# Tuning a nanobody against a DUF1806 domain

The surface covered by this nanobody lay on a DUF1806 domain-containing protein from the Terrabacteria group. It comprised a patch of β-strands, the loops around them and the start of the chain. All structures and binding outcomes described here are computational predictions, not experimental measurements.

Target sequence: MQPISPEKIQPLLEHFCNRDVYLHLETTNGSYAVLRGEKTISVGSFVRNVVVRFERGMITGNGPYRVGLKMEHGWIYAEGLTDWDPASTENVLLMAGHDEEGRLMIAFQLSVTPFGTESGEKE

Starting nanobody: QVQLVESGGGVVQAGGSLRLSCAASGSIYSINSMAWYRQAPGNVRRLVAAINSGDGYTNYEDSVRGRFTISRDNAENTVSLQMNSLKPEDTAIYYCNVIALLRRSGRLHESWGQGTQVTVSS

Modelled complex:
Amino acid sequence: MQPISPEKIQPLLEHFCNRDVYLHLETTNGSYAVLRGEKTISVGSFVRNVVVRFERGMITGNGPYRVGLKMEHGWIYAEGLTDWDPASTENVLLMAGHDEEGRLMIAFQLSVTPFGTESGEKE
Amino acid sequence: QVQLVESGGGVVQAGGSLRLSCAASGSIYSINSMAWYRQAPGNVRRLVAAINSGDGYTNYEDSVRGRFTISRDNAENTVSLQMNSLKPEDTAIYYCNVIALLRRSGRLHESWGQGTQVTVSS
């Protein structure tokens, strides 16, 4: 991945508006910290292949960035975004954020088709 | 954890060709994308070419467009970069990059190869 350029991300977000798209959104405070026997518990969220429909997508901030998806009856927010996959298109978008130790804290993807599964995906 | 094995670097005359290859292995659930980056001395690492595993979309740096072709080999987790009409300014360390969903954690992970030197002499 490479550092986010908001001017490249914003047009891609607009291509996903007003149609059913698949979301991958994962967050964590550090499953790695739990494995090292630290005092804090691992917390996070994992959303994959959930269908969403949003009217407006916006990227804001000056690094780290925030992406907001405005839906008819709510919002989805993804914050702490620092990098994006330059293989992203109007059909598949990936952004991610890392903490100061380089640990992946957030990944945010939109796709017009379902994301791959373990047993059903060809590579 | 993902293992990347790069090959195909070396020394070539200007106007010549090289083919880079990178194989990804390990506990991979699915590959999101594969790419080549390069770093010349005193410069930052920059994208050369990327390929998306879903729709096969390719993205090229402007200076290599029409000369380089990124491709993903058939049923293998292998990415290749065909480099034609090489110029001295293409001299750099080339790094394989793989973004994959890992089997154990179920999380996205970015992996880098150790790099392979490409030297284009005039």

Residues are numbered sequentially along each chain, without an antibody numbering scheme. Every change was made in the nanobody, and the partners a nanobody residue touched are always the target's. Each mutant was built from, and compared with, the best design so far, called the incumbent.

## 1. I51E

Ile51, in CDR2, only grazed the target's Ala87. The mutant scored far below the incumbent, and the model could not place it reliably. So slight a contact hardly explains this. Isoleucine here usually faces the nanobody's own core, where a charge would probably be costly.

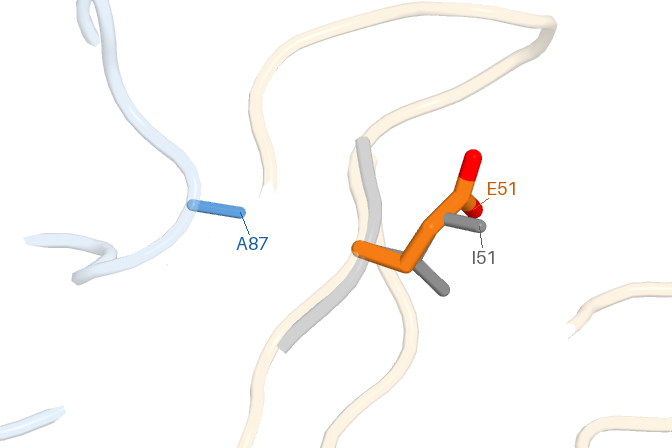
I51E overlaid on the earlier pose beside Ala87, with the old side chain gray, the new one orange and the target blue. These views use one predicted model apiece and draw its polar contacts as dashes; a bond that most other predictions lack is treated as absent in the text.

## 2. S33I

Ser33, in CDR1, formed a hydrogen bond with the target's Asp85. Isoleucine brought a large predicted loss and left the binding mode uncertain. It has no hydroxyl to offer a carboxylate, and its bulk may also have crowded the site.

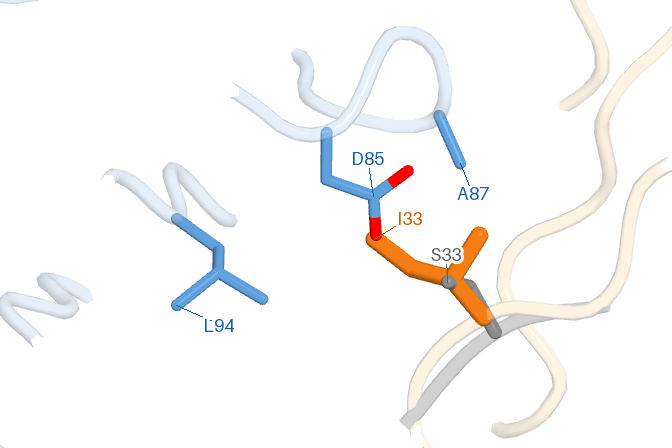
S33I overlaid on the earlier pose, with the target's Asp85, Ala87 and Leu94.

## 3. Y29F and L108T

Tyr29, in CDR1, rested against the target's Thr117 and Glu118. Leu108, in CDR3, touched Leu94 and hydrogen-bonded through its backbone to Glu26. The double mutant ranked worse, with no dependable pose. Threonine may have offered Leu94 too little hydrophobic surface, but its effect could not be separated from removing the tyrosine hydroxyl.

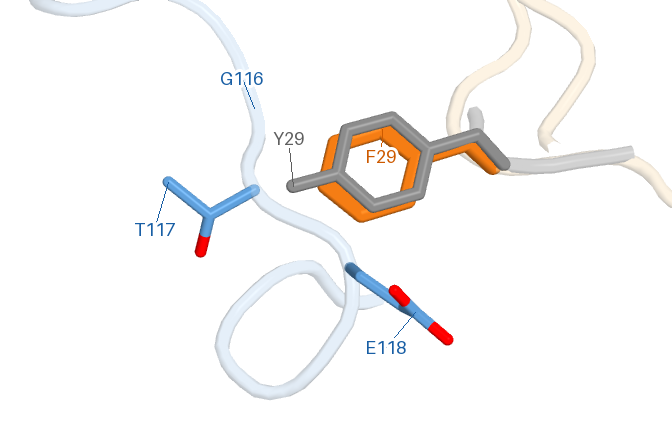
Y29F overlaid on the earlier pose, with the target's Gly116, Thr117 and Glu118.

## 4. R107Y

Arg107, in CDR3, lay against the target's Glu26 and Thr28 and formed a salt bridge with the glutamate. The tyrosine mutant was less likely to bind, by the model, and its placement was doubtful. A neutral ring cannot replace an ion pair, which suggests that the positive charge mattered.

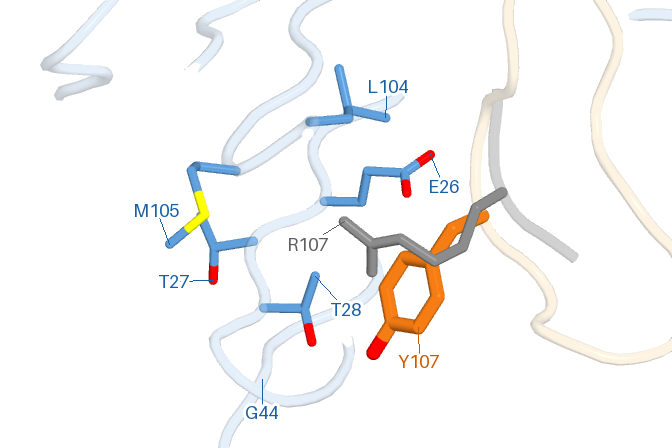
R107Y near the target's Glu26, Thr27 and Thr28.

## 5. L108I and E110S

Leu108 touched the target's Leu94 and Glu26, while Glu110, also in CDR3, leaned on Met1 and hydrogen-bonded to its backbone. The mutant scored about level with the incumbent, which was retained.

Ile108 kept the backbone bond to Glu26 and now met His24 and Ala107. Ser110 scarcely reached Met1, but the nanobody's Asn97 gained a hydrogen bond to that residue's backbone, perhaps compensating.

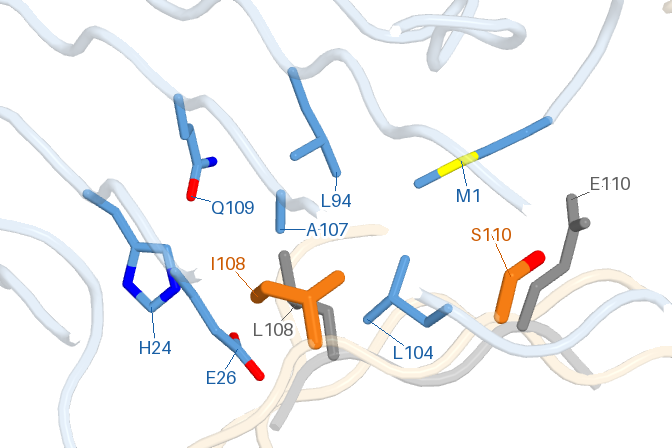
L108I and E110S among the target's Met1, His24, Glu26, Leu94 and Ala107.

## 6. I51V and N59M

Ile51 lay at the edge of contact with the target's Ala87, and Asn59, also in CDR2, hydrogen-bonded to the backbone of Pro86. Together the changes were expected to reduce affinity, and no reliable pose emerged. Methionine cannot donate that hydrogen bond, and valine might fill the nanobody's core less well. Either could have been responsible.

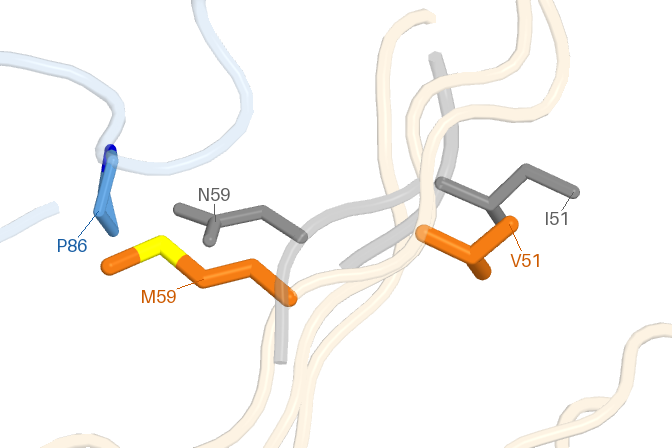
N59M and I51V, with the target's Pro86.

## 7. A50L and I51L

Ala50, in CDR2, sat against the target's Pro86 and Ala87, with Ile51 just brushing the latter. The double leucine mutant ranked far worse and could not be positioned with confidence. Leucine may have been too large for the space that alanine's methyl group occupied, although the change at position 51 could also have contributed.

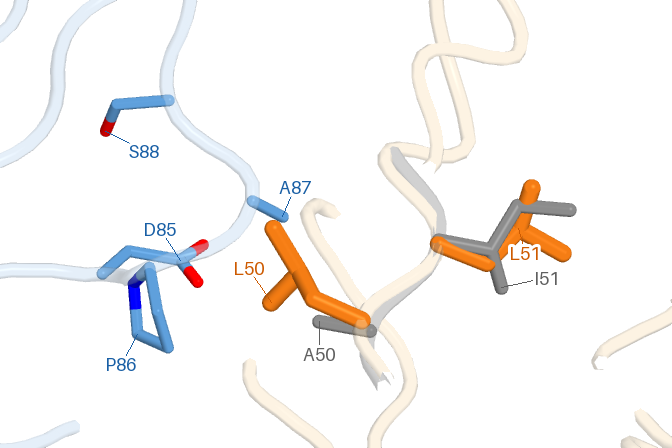
A50L and I51L overlaid on the earlier pose, with the target's Asp85 to Ser88.

## 8. N32S

The CDR1 residue Asn32 hydrogen-bonded to the target's Asp85 and Gln109. Serine gave a predicted loss and an unresolved binding mode. An amide can donate and accept through separate atoms, and the shorter hydroxyl side chain probably could not span both partners.

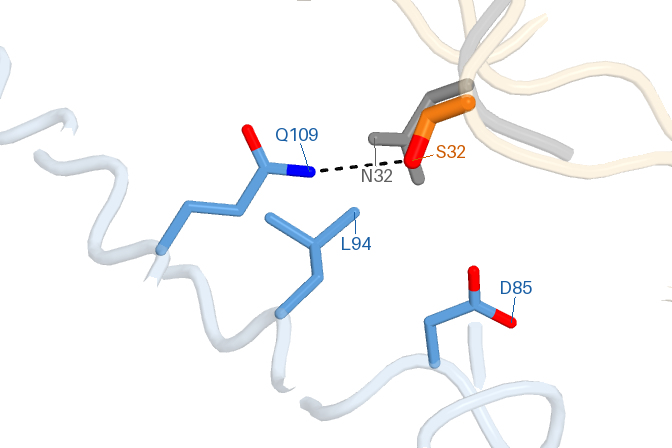
N32S with the target's Asp85, Leu94 and Gln109.

## 9. L101W

Leu101, in CDR3, lay against the target's Arg48. The tryptophan mutant scored above the incumbent and replaced it.

The pose shifted: Trp101 settled against His24, and the nanobody's Ile99 lost contact with Leu94. A broad indole ring plausibly covered the strand surface better than leucine had, though the shift makes it hard to credit any single contact.

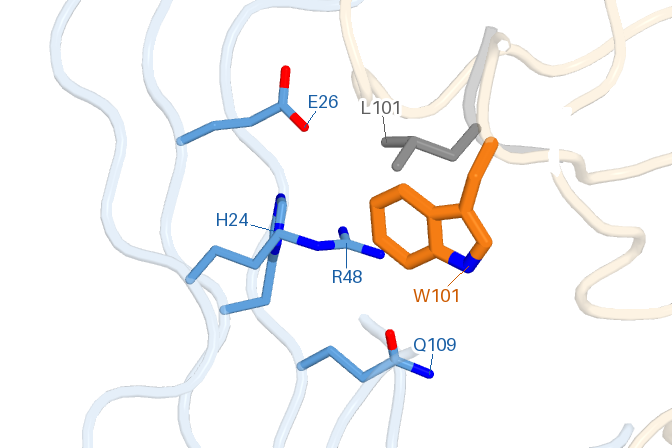
L101W with the target's His24, Glu26, Arg48 and Gln109.

## 10. Y29L

In the new incumbent, Tyr29 rested on the target's Glu118. Leucine was expected to enhance affinity, and this change joined L101W in the incumbent.

Leu29 itself made only glancing contact with Arg48, Gly116 and Ser119. Elsewhere, the nanobody's Tyr57 gained contact with Ala87, and Trp101 with Gln109. The benefit may therefore have been indirect, with a smaller residue at the rim letting the other loops seat more closely.

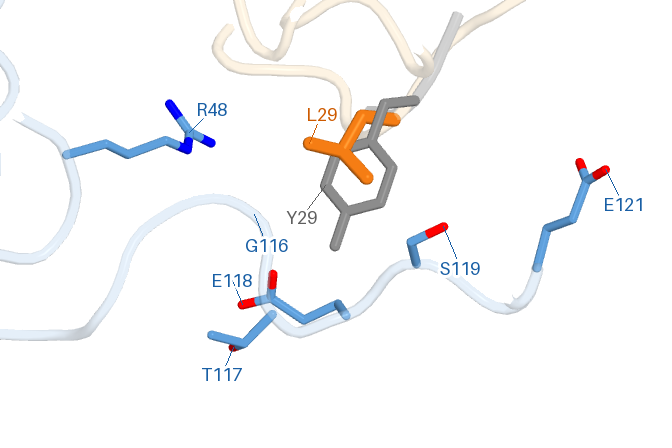
Y29L with the target's Arg48 and Gly116 to Ser119.

## 11. A50G

Ala50 still pressed against the target's Pro86 and Ala87. The glycine mutant ranked worse.

Gly50 hardly reached Ala87, and the pose moved. The nanobody's Tyr37, Leu47 and Asn52 found new contacts with Pro86, Ala87 and Val92, respectively. However, Asn32 lost its hydrogen bond to Asp85, Tyr37 lost its bond to the Met1 backbone, and Tyr57 left Ala87. The methyl group had apparently acted as a spacer that kept these partners aligned.

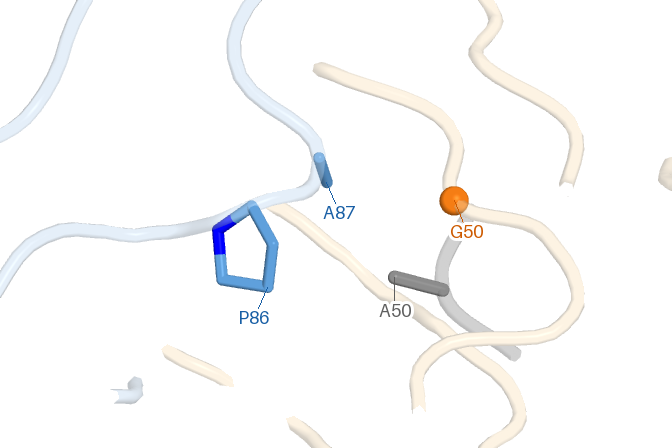
A50G beside the target's Pro86 and Ala87.

## 12. N59F

Asn59 supplied a hydrogen bond to the backbone of the target's Pro86. With phenylalanine there, the design was less likely to bind, by the model.

The ring only skimmed Pro86, and a new contact between the nanobody's Ser30 and the target's Gly116 did not make up the difference. As with methionine in mutant 6, a nonpolar side chain seemed a poor partner for an exposed backbone carbonyl.

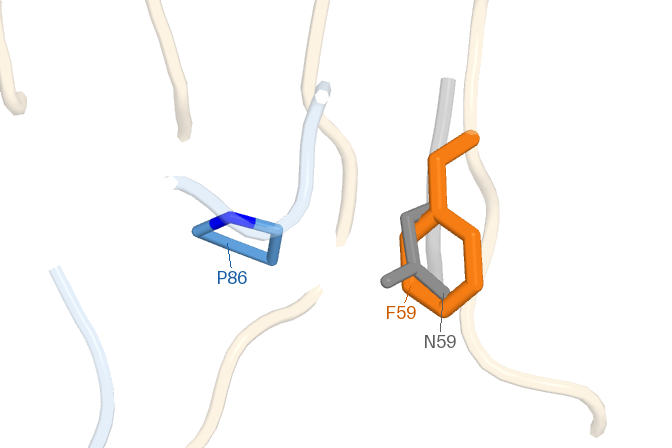
N59F beside the target's Pro86.

## 13. N32W

Asn32 linked the target's Asp85 and Gln109 through hydrogen bonds. Tryptophan produced a large predicted loss, with no trustworthy pose. The indole was probably too bulky and could not reproduce the amide's bonding pattern. Since serine had also ranked worse, the site appeared to select for both size and polarity.

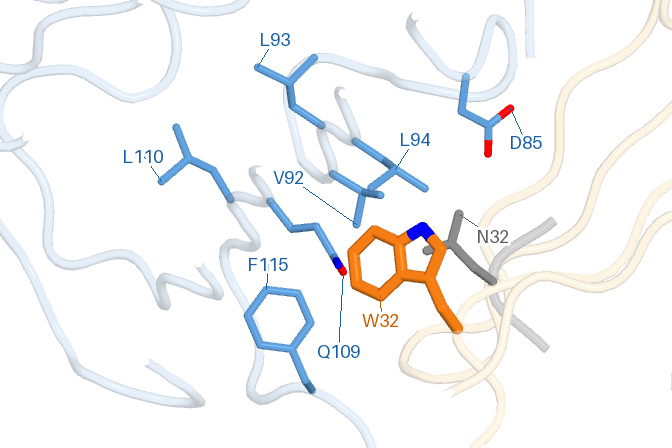
N32W among the target's Asp85, Val92, Leu94 and Gln109.

## 14. S33T

Ser33 was hydrogen-bonded to the target's Asp85. The threonine mutant scored below the incumbent.

Thr33 preserved the bond and pressed more closely against Asp85, but the nanobody's Ala50 lost contact with Ala87. The extra methyl group may have nudged the target loop away. A hydroxyl alone was evidently not sufficient, although this loss was milder than isoleucine's.

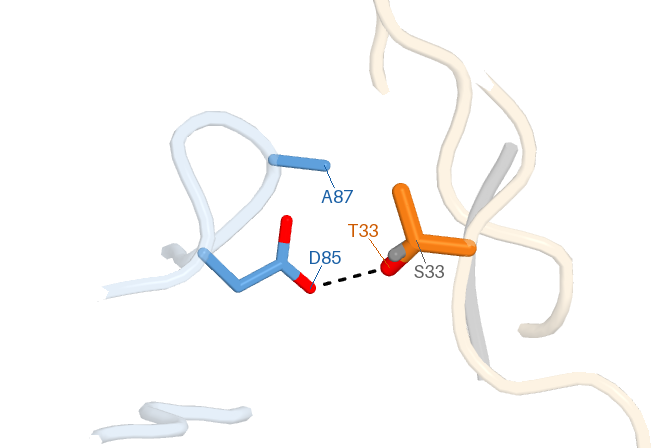
S33T with the target's Asp85 and Ala87.

## 15. A50V

The methyl group of Ala50 met the target's Pro86 and Ala87. Valine was expected to reduce affinity.

Val50 kept only the Ala87 contact, and the nanobody's Asn59 lost its hydrogen bond to the Pro86 backbone. The branched side chain probably held the loop too far off. With glycine, valine and the leucine pair all ranking worse, alanine looked like the best-fitting size.

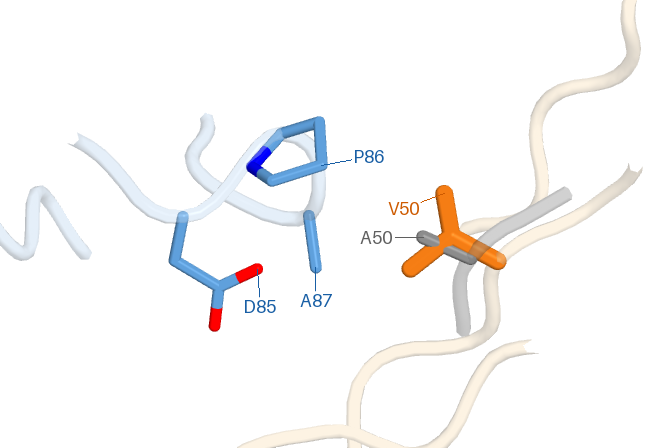
A50V with the target's Asp85, Pro86 and Ala87.

## 16. I99P and L108F

Both positions lay in CDR3. Ile99 touched the target's Met1 and Asp85, while Leu108 contacted Leu94, Leu104 and Ala107 and bonded to Glu26 through its backbone. The pair gave a predicted gain and was carried forward.

Pro99 touched Met1 and Leu94. Phe108 kept the leucine's contacts and also reached Met1. The nanobody's Asn32 and Trp101 now met Leu94 too, and Asn97 hydrogen-bonded to the Met1 backbone. Phenylalanine may have filled the hydrophobic patch more completely, and proline may have stiffened the loop, but neither was tested alone.

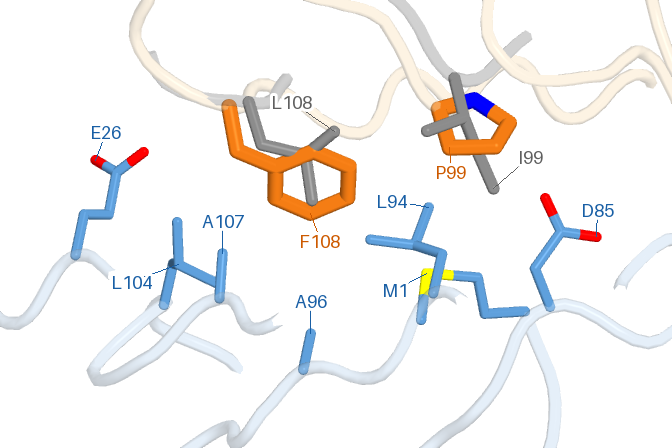
L108F and I99P with the target's Met1, Glu26, Leu94, Leu104 and Ala107.

## 17. S33A

Ser33 retained its hydrogen bond to the target's Asp85. The alanine mutant ranked far worse.

Ala33 made only faint contact with Asp85 and Ala87, and the nanobody's Arg103 lost contact with Glu118. Because alanine removes the hydroxyl without adding bulk, this was the clearest evidence that the hydrogen bond itself mattered.

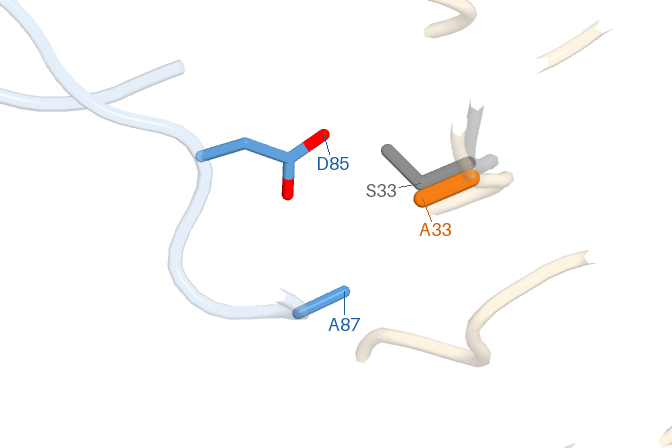
S33A with the target's Asp85 and Ala87.

## The final design

The best design overall was mutant 16, carrying Y29L, I99P, L101W and L108F. It ranked far better than the starting nanobody, and its interface was predicted with confidence.

Final nanobody: QVQLVESGGGVVQAGGSLRLSCAASGSILSINSMAWYRQAPGNVRRLVAAINSGDGYTNYEDSVRGRFTISRDNAENTVSLQMNSLKPEDTAIYYCNVPAWLRRSGRFHESWGQGTQVTVSS

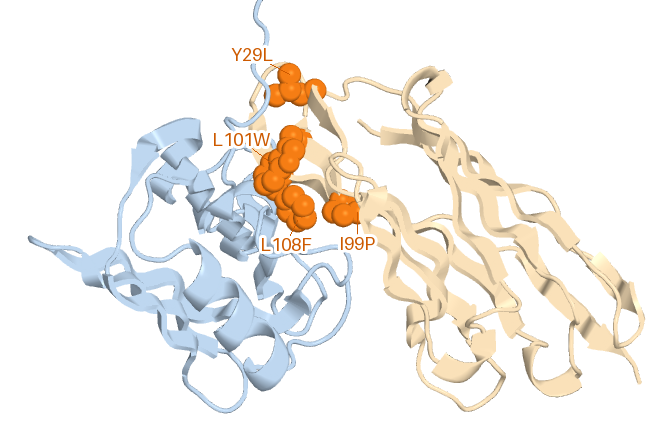
The final complex, with the target pale blue, the nanobody pale orange and the side chains that differ from the start as orange spheres.

## What this target wants from a binder

Around the target's Asp85 to Ala87 loop, the predictions favored small, closely fitted side chains. Nanobody position 33 needed serine's hydroxyl without extra bulk, position 32 an asparagine linking Asp85 and Gln109, and position 50 an alanine. Asn59 supplied a hydrogen bond to the Pro86 backbone, and Ile51 was best left alone, probably for the nanobody's own fold.

On the strands, the predictions favored large aromatic residues from CDR3. In the final model, Trp101 covered the target's His24, Arg48, Leu94 and Gln109, while Phe108 and Pro99, supported only as a pair, gathered around Leu94 and Met1. Beside them, the target's Glu26 was best served by the positive charge of Arg107. The nanobody's Tyr37, Asn97 and Glu110 held the Met1 backbone, though Glu110 appeared replaceable. At the rim, leucine was preferred to tyrosine at position 29, where it finally lay along the target's Gly116 to Glu118.

The changes to avoid, by the model, were those that removed the hydrogen bonds to Asp85 or Pro86, altered side-chain size against that loop, placed a charge at position 51 or gave up the salt bridge to Glu26.